# A nanobody against ribosomal protein uL14

The surface this nanobody covers is a patch of β-strands and neighbouring loops on large ribosomal subunit protein uL14 from Elusimicrobium minutum. Exposed phenylalanine, methionine and valine side chains lie there among charged and polar ones. All structures and changes in binding described here are computed predictions rather than measurements.

Target sequence: MIQLRSIINVADNSGARKVQCFKVRGGHHRDIATLGDVIMCSVRDAIPTSSIKKGDVVRAVVVRVAREKRRKDGSYIRFDENAVCIINENGEPKGTRVFGPIARELRDKNFLKIISLAPEVI

Starting nanobody: QLQLVESGGGLVQAGGSLRLSCTASGSADVMGWFRQGPGKEREFVAVIDVDSGNTYYVDSVKGRFTISRDNAKNTLYLQMNSLKSEDTAVYYCAAFVFEGRFLYSYWGKGTRVTVSS

Here is the predicted structure of the unmutated complex.
Amino acid sequence: MIQLRSIINVADNSGARKVQCFKVRGGHHRDIATLGDVIMCSVRDAIPTSSIKKGDVVRAVVVRVAREKRRKDGSYIRFDENAVCIINENGEPKGTRVFGPIARELRDKNFLKIISLAPEVI
Amino acid sequence: QLQLVESGGGLVQAGGSLRLSCTASGSADVMGWFRQGPGKEREFVAVIDVDSGNTYYVDSVKGRFTISRDNAKNTLYLQMNSLKSEDTAVYYCAAFVFEGRFLYSYWGKGTRVTVSS
Repeated sequence: MIQLRSIINVADNSGARKVQCFKVRGGHHRDIATLGDVIMCSVRDAIPTSSIKKGDVVRAVVVRVAREKRRKDGSYIRFDENAVCIINENGEPKGTRVFGPIARELRDKNFLKIISLAPEVI
Repeated sequence: QLQLVESGGGLVQAGGSLRLSCTASGSADVMGWFRQGPGKEREFVAVIDVDSGNTYYVDSVKGRFTISRDNAKNTLYLQMNSLKSEDTAVYYCAAFVFEGRFLYSYWGKGTRVTVSS
């Protein structure tokens, strides 16, 4: 699970390297985000030549979580890290490549382009 | 559709102060200010989480600018102190709304701030 103020690695070639989460979807668990959730972040680290700059506000979708998440079939998934991909307001990736494995839950939430750019979906 | 109307821009001398206002026609999850200087891309200035009141600023304005919101009036403010010539820009009010699994943005038309030496 990703909490507010968490610093999260970016798993794409959008130009952002690390982001800090400052807003998740509201409700009773409004400070926690999980796989396939869209969050707002500030860019904490970026490639110097990128159009995305340190301090920018970006949208991101959670593609990996380091804590176990129970799936509908009773199995569990966890990754070595928390990670996000940077998206536009239509949910499309800003990058052209996704690095490392991403969660199957993104397919269920119709992040199909991100799925197609990933080397592995687990 | 969420409508945003900015006001309060103008000409001010360096070192001076100015307060921008933005009235919103509805509610949002995050509101903020962005600016576009001459020949530059639009950049983030400050945002406020409408629910928690937590605020975030670009480094160049920390300690000089204060974002705030009046919930009753549905109005967003930006208090700008110790203004510098590099703060000259069109300032845009923005609102961000979670709807379904997407996050939509809405923008005002902007208000011009000119800081003279």

Residues are numbered sequentially along each chain, without an antibody numbering scheme. Each variant is built on the current lead, initially the starting nanobody, and compared with it.

## Phenylalanine 98 to tryptophan

Problem: Binder Phe98 rests against target Lys23, Val24, Arg25 and Val38. What happens when it becomes tryptophan?

Solution: The variant comes out far behind in the prediction. It has no reliable pose from which to read new contacts. The larger ring may be hard to accommodate in the starting design.

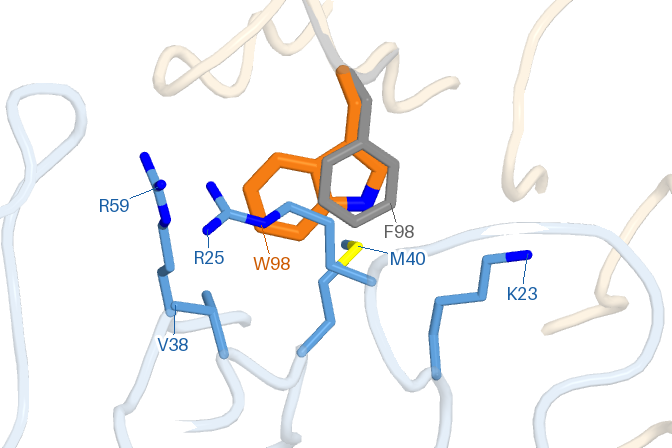
Phenylalanine 98 (gray) to tryptophan (orange), with target Lys23, Arg25 and Val38 among the blue residues and the old binder overlaid on the new pose. In every panel, a dashed line is a polar contact in that particular model; the text counts only contacts that most of the models share.

## Valine 47 to glutamate

Problem: Binder Val47 touches the ring of target Phe22. How does glutamate fare here?

Solution: Predicted affinity is much lower, and the binder cannot be placed with confidence. Burying a carboxylate against a nonpolar ring probably costs too much.

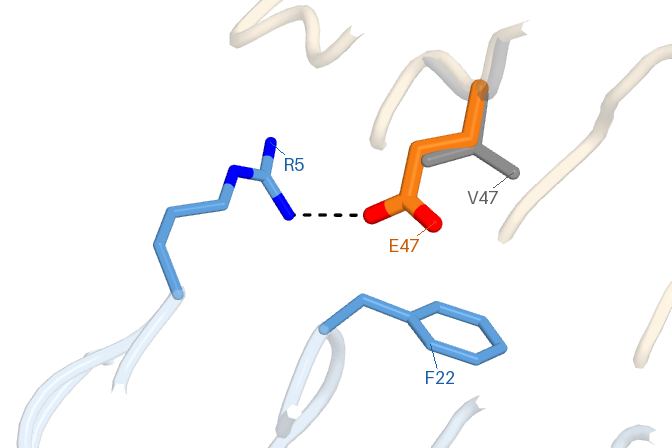
Valine 47 to glutamate, overlaid on the new pose, with target Arg5 and Phe22.

## Serine 105 to aspartate

Problem: Binder Ser105 hydrogen-bonds to target Arg59 and Glu89, and its backbone also bonds to Glu89. What does aspartate do?

Solution: The modelled interaction gets weaker, with no dependable pose. Repulsion from Glu89 may outweigh any attraction to Arg59.

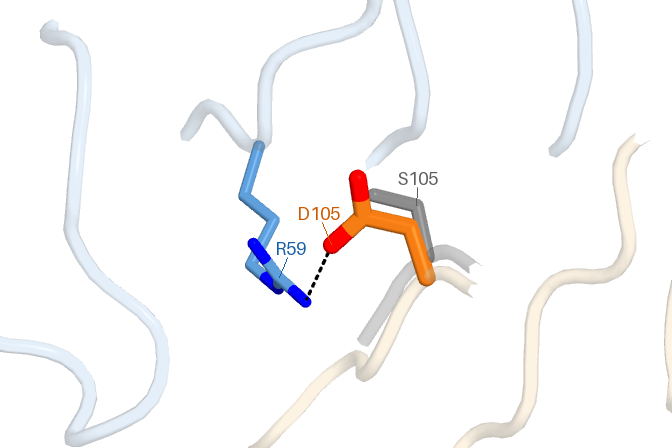
Serine 105 to aspartate, overlaid on the new pose, with target Arg59.

## Phenylalanine 96 to tyrosine and phenylalanine 98 to tryptophan

Problem: Binder Phe96 lies on target Met40, and Phe98 on target Lys23, Val24, Arg25 and Val38. What if they become tyrosine and tryptophan together?

Solution: The pair comes out ahead in the prediction and becomes the current lead. Tyr96 stays on Met40, Trp98 keeps the old contacts except Val38, and binder Phe102 gains target Phe111. Since tryptophan alone fares badly, its effect seems to depend on position 96. Tyrosine is not tested alone, so the gain belongs to the pair.

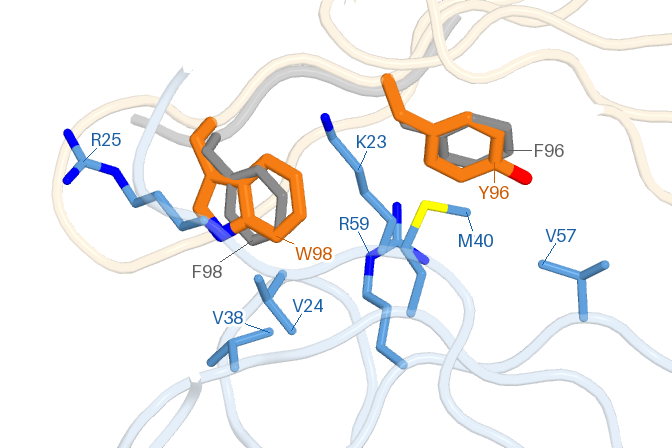
Phenylalanine 96 to tyrosine and phenylalanine 98 to tryptophan, with target residues including Lys23, Arg25, Val38 and Met40.

## Serine 105 to aspartate, alongside Tyr96 and Trp98

Problem: In the current lead, binder Ser105 hydrogen-bonds to target Arg59 and, through its backbone, to Glu89. How does aspartate fare in this setting?

Solution: Predicted affinity is again lower. Asp105 forms a salt bridge with Arg59 but sits near the negative Glu89. Despite new contacts elsewhere, binder Phe102 leaves target Asn90 and Gly91, and binder Tyr104 leaves Glu89. Repulsion plausibly displaces this stretch of the binder.

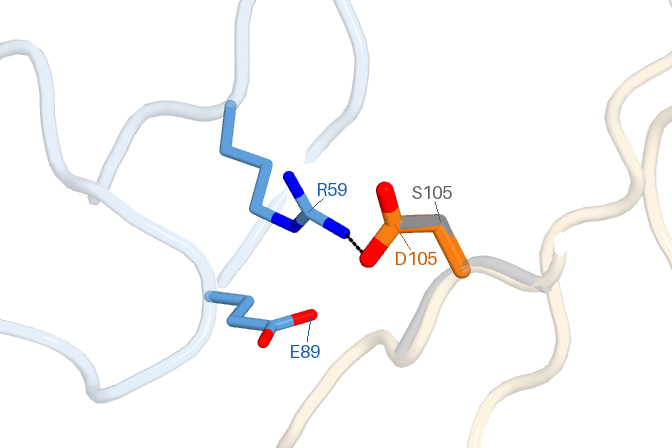
Serine 105 to aspartate, with target Arg59 and Glu89.

## Glycine 100 to tyrosine

Problem: The backbone of binder Gly100 hydrogen-bonds to target Arg25. What follows from substituting tyrosine?

Solution: This variant falls behind in the prediction. The backbone bond survives, but the ring adds no contact, and binder Phe102 and Tyr104 lose their packing on the target's Glu89 to Gly91 loop. Glycine may permit a loop shape that tyrosine disfavors.

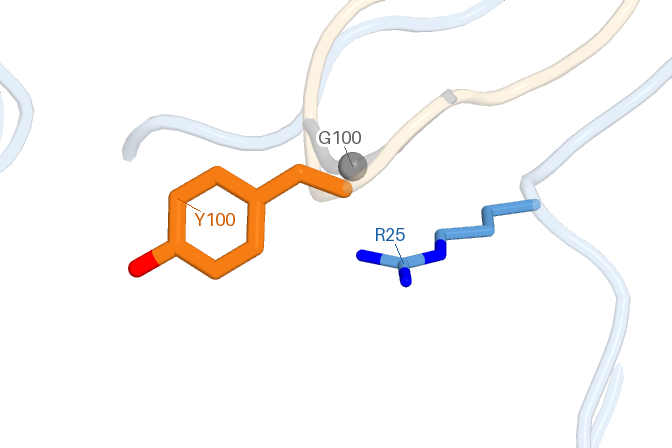
Glycine 100 to tyrosine, with target Arg25.

## Tryptophan 98 to tyrosine

Problem: Binder Trp98 lies along target Lys23, Val24 and Arg25. How does tyrosine compare?

Solution: The modelled interaction gets much weaker, and no trustworthy pose emerges. A smaller ring with a polar tip may cover this stretch less well.

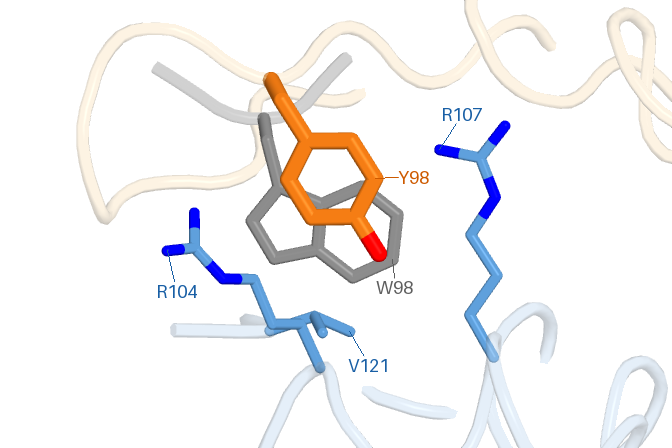
Tryptophan 98 to tyrosine, overlaid on the new pose, with target Arg104, Arg107 and Val121.

## Phenylalanine 102 to threonine

Problem: Binder Phe102 contacts target Asn90, Gly91 and Phe111. What is the effect of threonine?

Solution: Predicted affinity is far lower, and the binder's placement is uncertain. Short, polar and β-branched, threonine probably offers too little nonpolar surface.

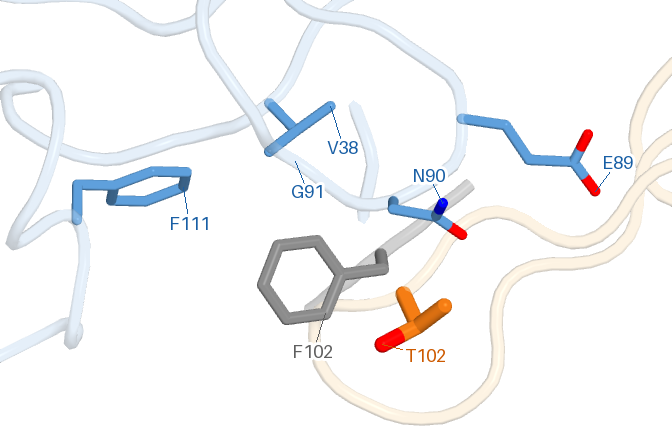
Phenylalanine 102 to threonine, with target residues including Asn90, Gly91 and Phe111.

## Valine 30 to tyrosine

Problem: Binder Val30 sits against target Lys23 and Met40. What happens with tyrosine there?

Solution: The prediction puts the variant far behind, without a reliable bound arrangement. The space likely fits a small side chain but not a bulky ring.

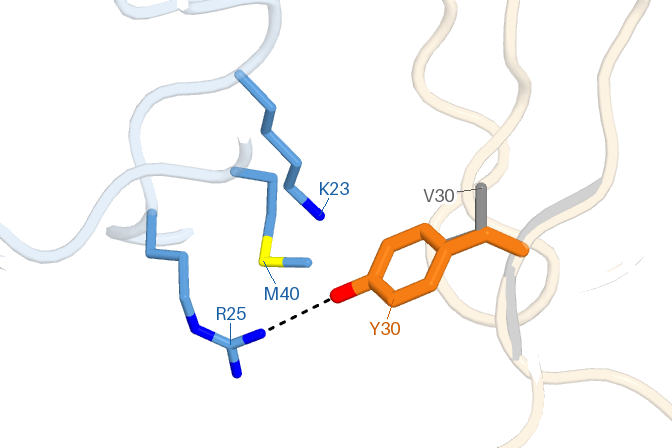
Valine 30 to tyrosine, overlaid on the new pose, with target Lys23, Arg25 and Met40.

## Tryptophan 98 to methionine

Problem: Binder Trp98 covers target Lys23, Val24 and Arg25. How does methionine do in its place?

Solution: A much weaker modelled interaction results, with no convincing pose. A flexible chain apparently cannot replace the broad, flat ring.

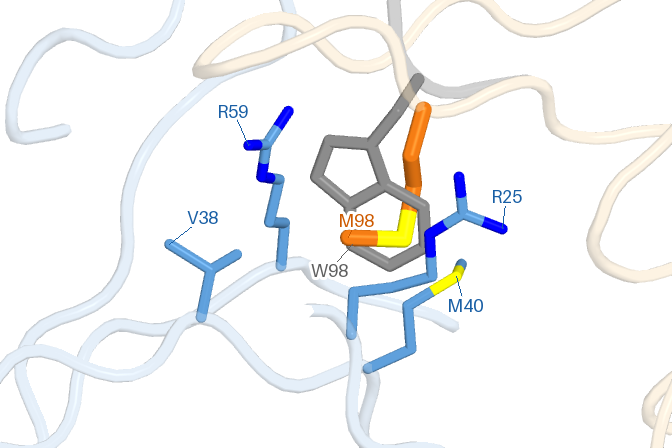
Tryptophan 98 to methionine, overlaid on the new pose, with target Arg25, Val38, Met40 and Arg59.

## Tyrosine 96 to methionine

Problem: Binder Tyr96 leans on target Met40. What does methionine change?

Solution: Predicted affinity is lower. Met96 still touches Met40, and binder Trp98 and Phe102 gain target Val38. However, binder Val30 and Trp98 lose target Lys23, and binder Val47 loses target Phe22. The ring at 96 may help seat the surrounding interface.

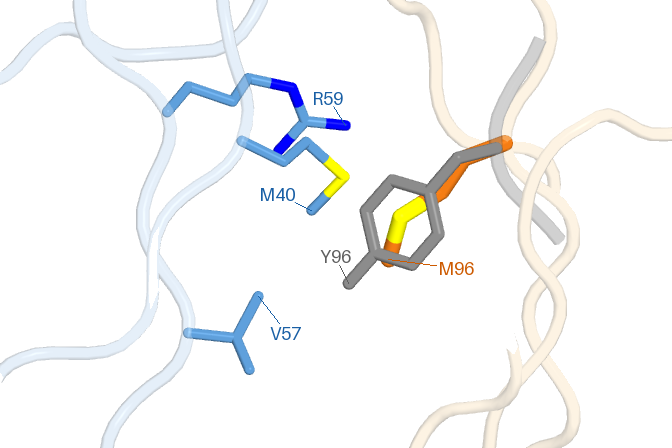
Tyrosine 96 to methionine, with target Met40, Val57 and Arg59.

## Serine 52 to asparagine

Problem: Binder Ser52 makes no lasting contact with the target. What does asparagine do here?

Solution: The variant comes out slightly ahead in the prediction and becomes the current lead. Asn52 has no consistent partner on the target either, so the contacts do not explain this small gain.

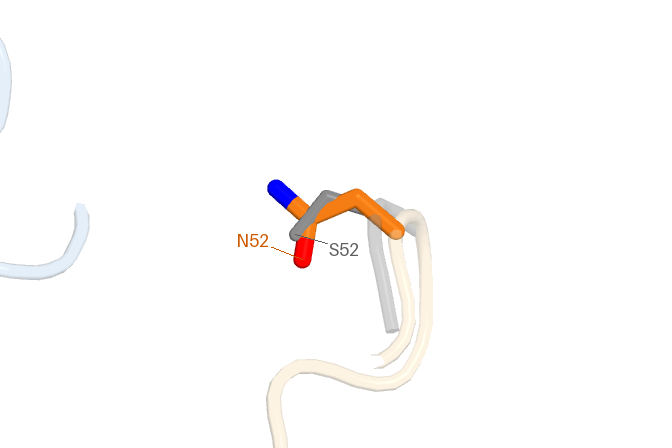
Serine 52 to asparagine, with no target residue near enough to draw.

## Aspartate 51 to glutamate

Problem: Binder Asp51 forms a salt bridge with target Lys23. How does the longer glutamate compare?

Solution: Predicted affinity is about the same, and Asp51 stays. Glu51 pairs with both target Lys23 and Arg30, and binder Trp98 gains target Ile39, but binder Gly100 loses its bond to target Arg25. These changes may cancel.

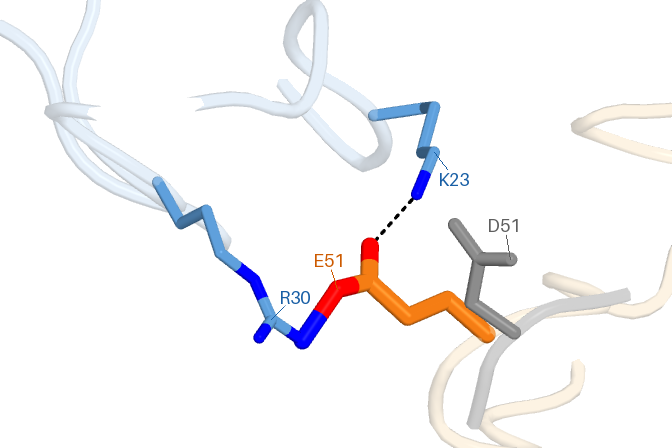
Aspartate 51 to glutamate, with target Lys23 and Arg30.

## Aspartate 29 to glutamine

Problem: Binder Asp29 only grazes target Lys23. What happens when it becomes glutamine?

Solution: The modelled interaction is essentially unchanged, so the current lead stands. Gln29 brushes target Lys23 and Gly26, while a few contacts shift elsewhere. The position is probably too peripheral to matter much.

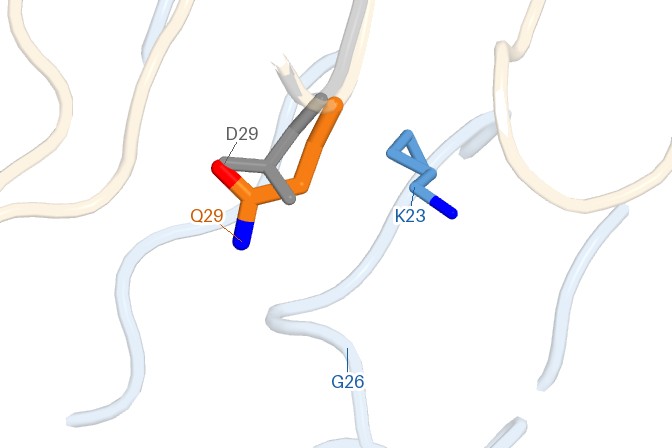
Aspartate 29 to glutamine, with target Lys23 and Gly26.

## Tyrosine 104 to lysine

Problem: Binder Tyr104 rests on target Glu89. What is the effect of lysine?

Solution: The modelled interaction gets stronger, and the substitution is carried forward. Lys104 still lies against Glu89 and adds a hydrogen bond to target Asn90. That bond may explain the gain, perhaps helped by a positive charge near Glu89, although no salt bridge appears.

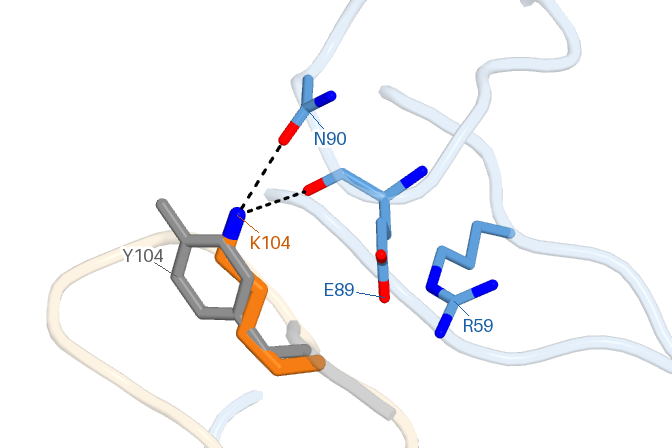
Tyrosine 104 to lysine, with target Arg59, Glu89 and Asn90.

## Phenylalanine 102 to leucine

Problem: Binder Phe102 now touches target Val38, Asn90, Gly91 and Phe111. How does leucine fare?

Solution: Predicted affinity is higher, making this the current lead. Leu102 touches only Asn90, while binder Trp98 gains contact with target Lys23 and trades its packing on Val38 for a hydrogen bond to that residue's backbone. Leucine may retain nonpolar bulk that threonine lacks while leaving Trp98 room to settle.

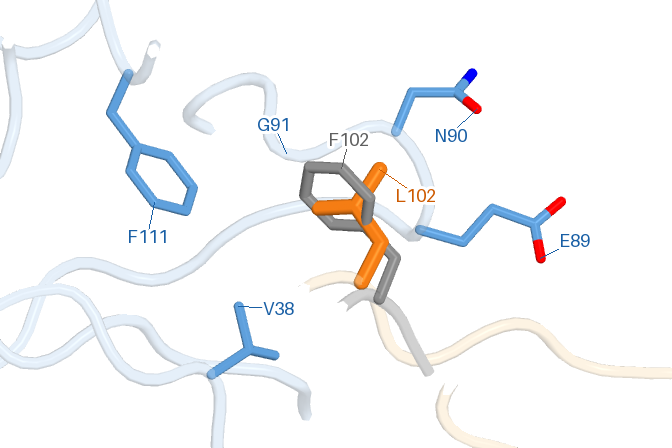
Phenylalanine 102 to leucine, with target residues including Val38, Asn90 and Phe111.

## The final design

The best design overall is: QLQLVESGGGLVQAGGSLRLSCTASGSADVMGWFRQGPGKEREFVAVIDVDNGNTYYVDSVKGRFTISRDNAKNTLYLQMNSLKSEDTAVYYCAAYVWEGRLLKSYWGKGTRVTVSS

It carries serine 52 to asparagine, phenylalanine 96 to tyrosine, phenylalanine 98 to tryptophan, phenylalanine 102 to leucine and tyrosine 104 to lysine. It comes out far ahead of the starting nanobody in the prediction, with a confidently modelled interface.

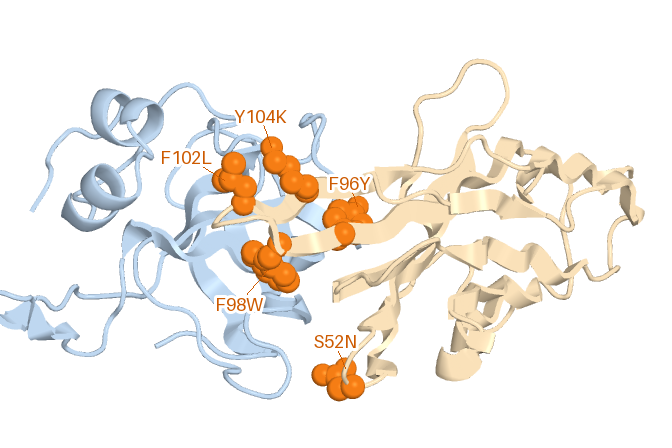
The final complex, with the target pale blue, the binder pale orange and the substituted side chains as orange spheres.

## What this target wants from a binder

Over the strands, the predictions favor nonpolar and aromatic side chains. Compact valines at binder positions 30 and 47 meet target Phe22, with Val30 also reaching Lys23 and Met40. Binder Tyr96 and Trp98 are favored as a pair, covering target Met40 and Lys23 to Arg25.

Around that core, the predictions favor glycine at binder position 100, leucine at 102, lysine at 104 beside target Glu89 and Asn90, and neutral serine at 105 between target Arg59 and Glu89. Either acid at 51 serves target Lys23. Binder Phe34, Phe44, Asp49, Tyr56, Arg101 and Leu103 also make contacts, but their alternatives are untested.

The predictions disfavor acids at 47 and 105, tyrosine at 30 or 100, methionine at 96, and threonine at 102. At 98 they disfavor tyrosine, methionine, and tryptophan when position 96 is still phenylalanine.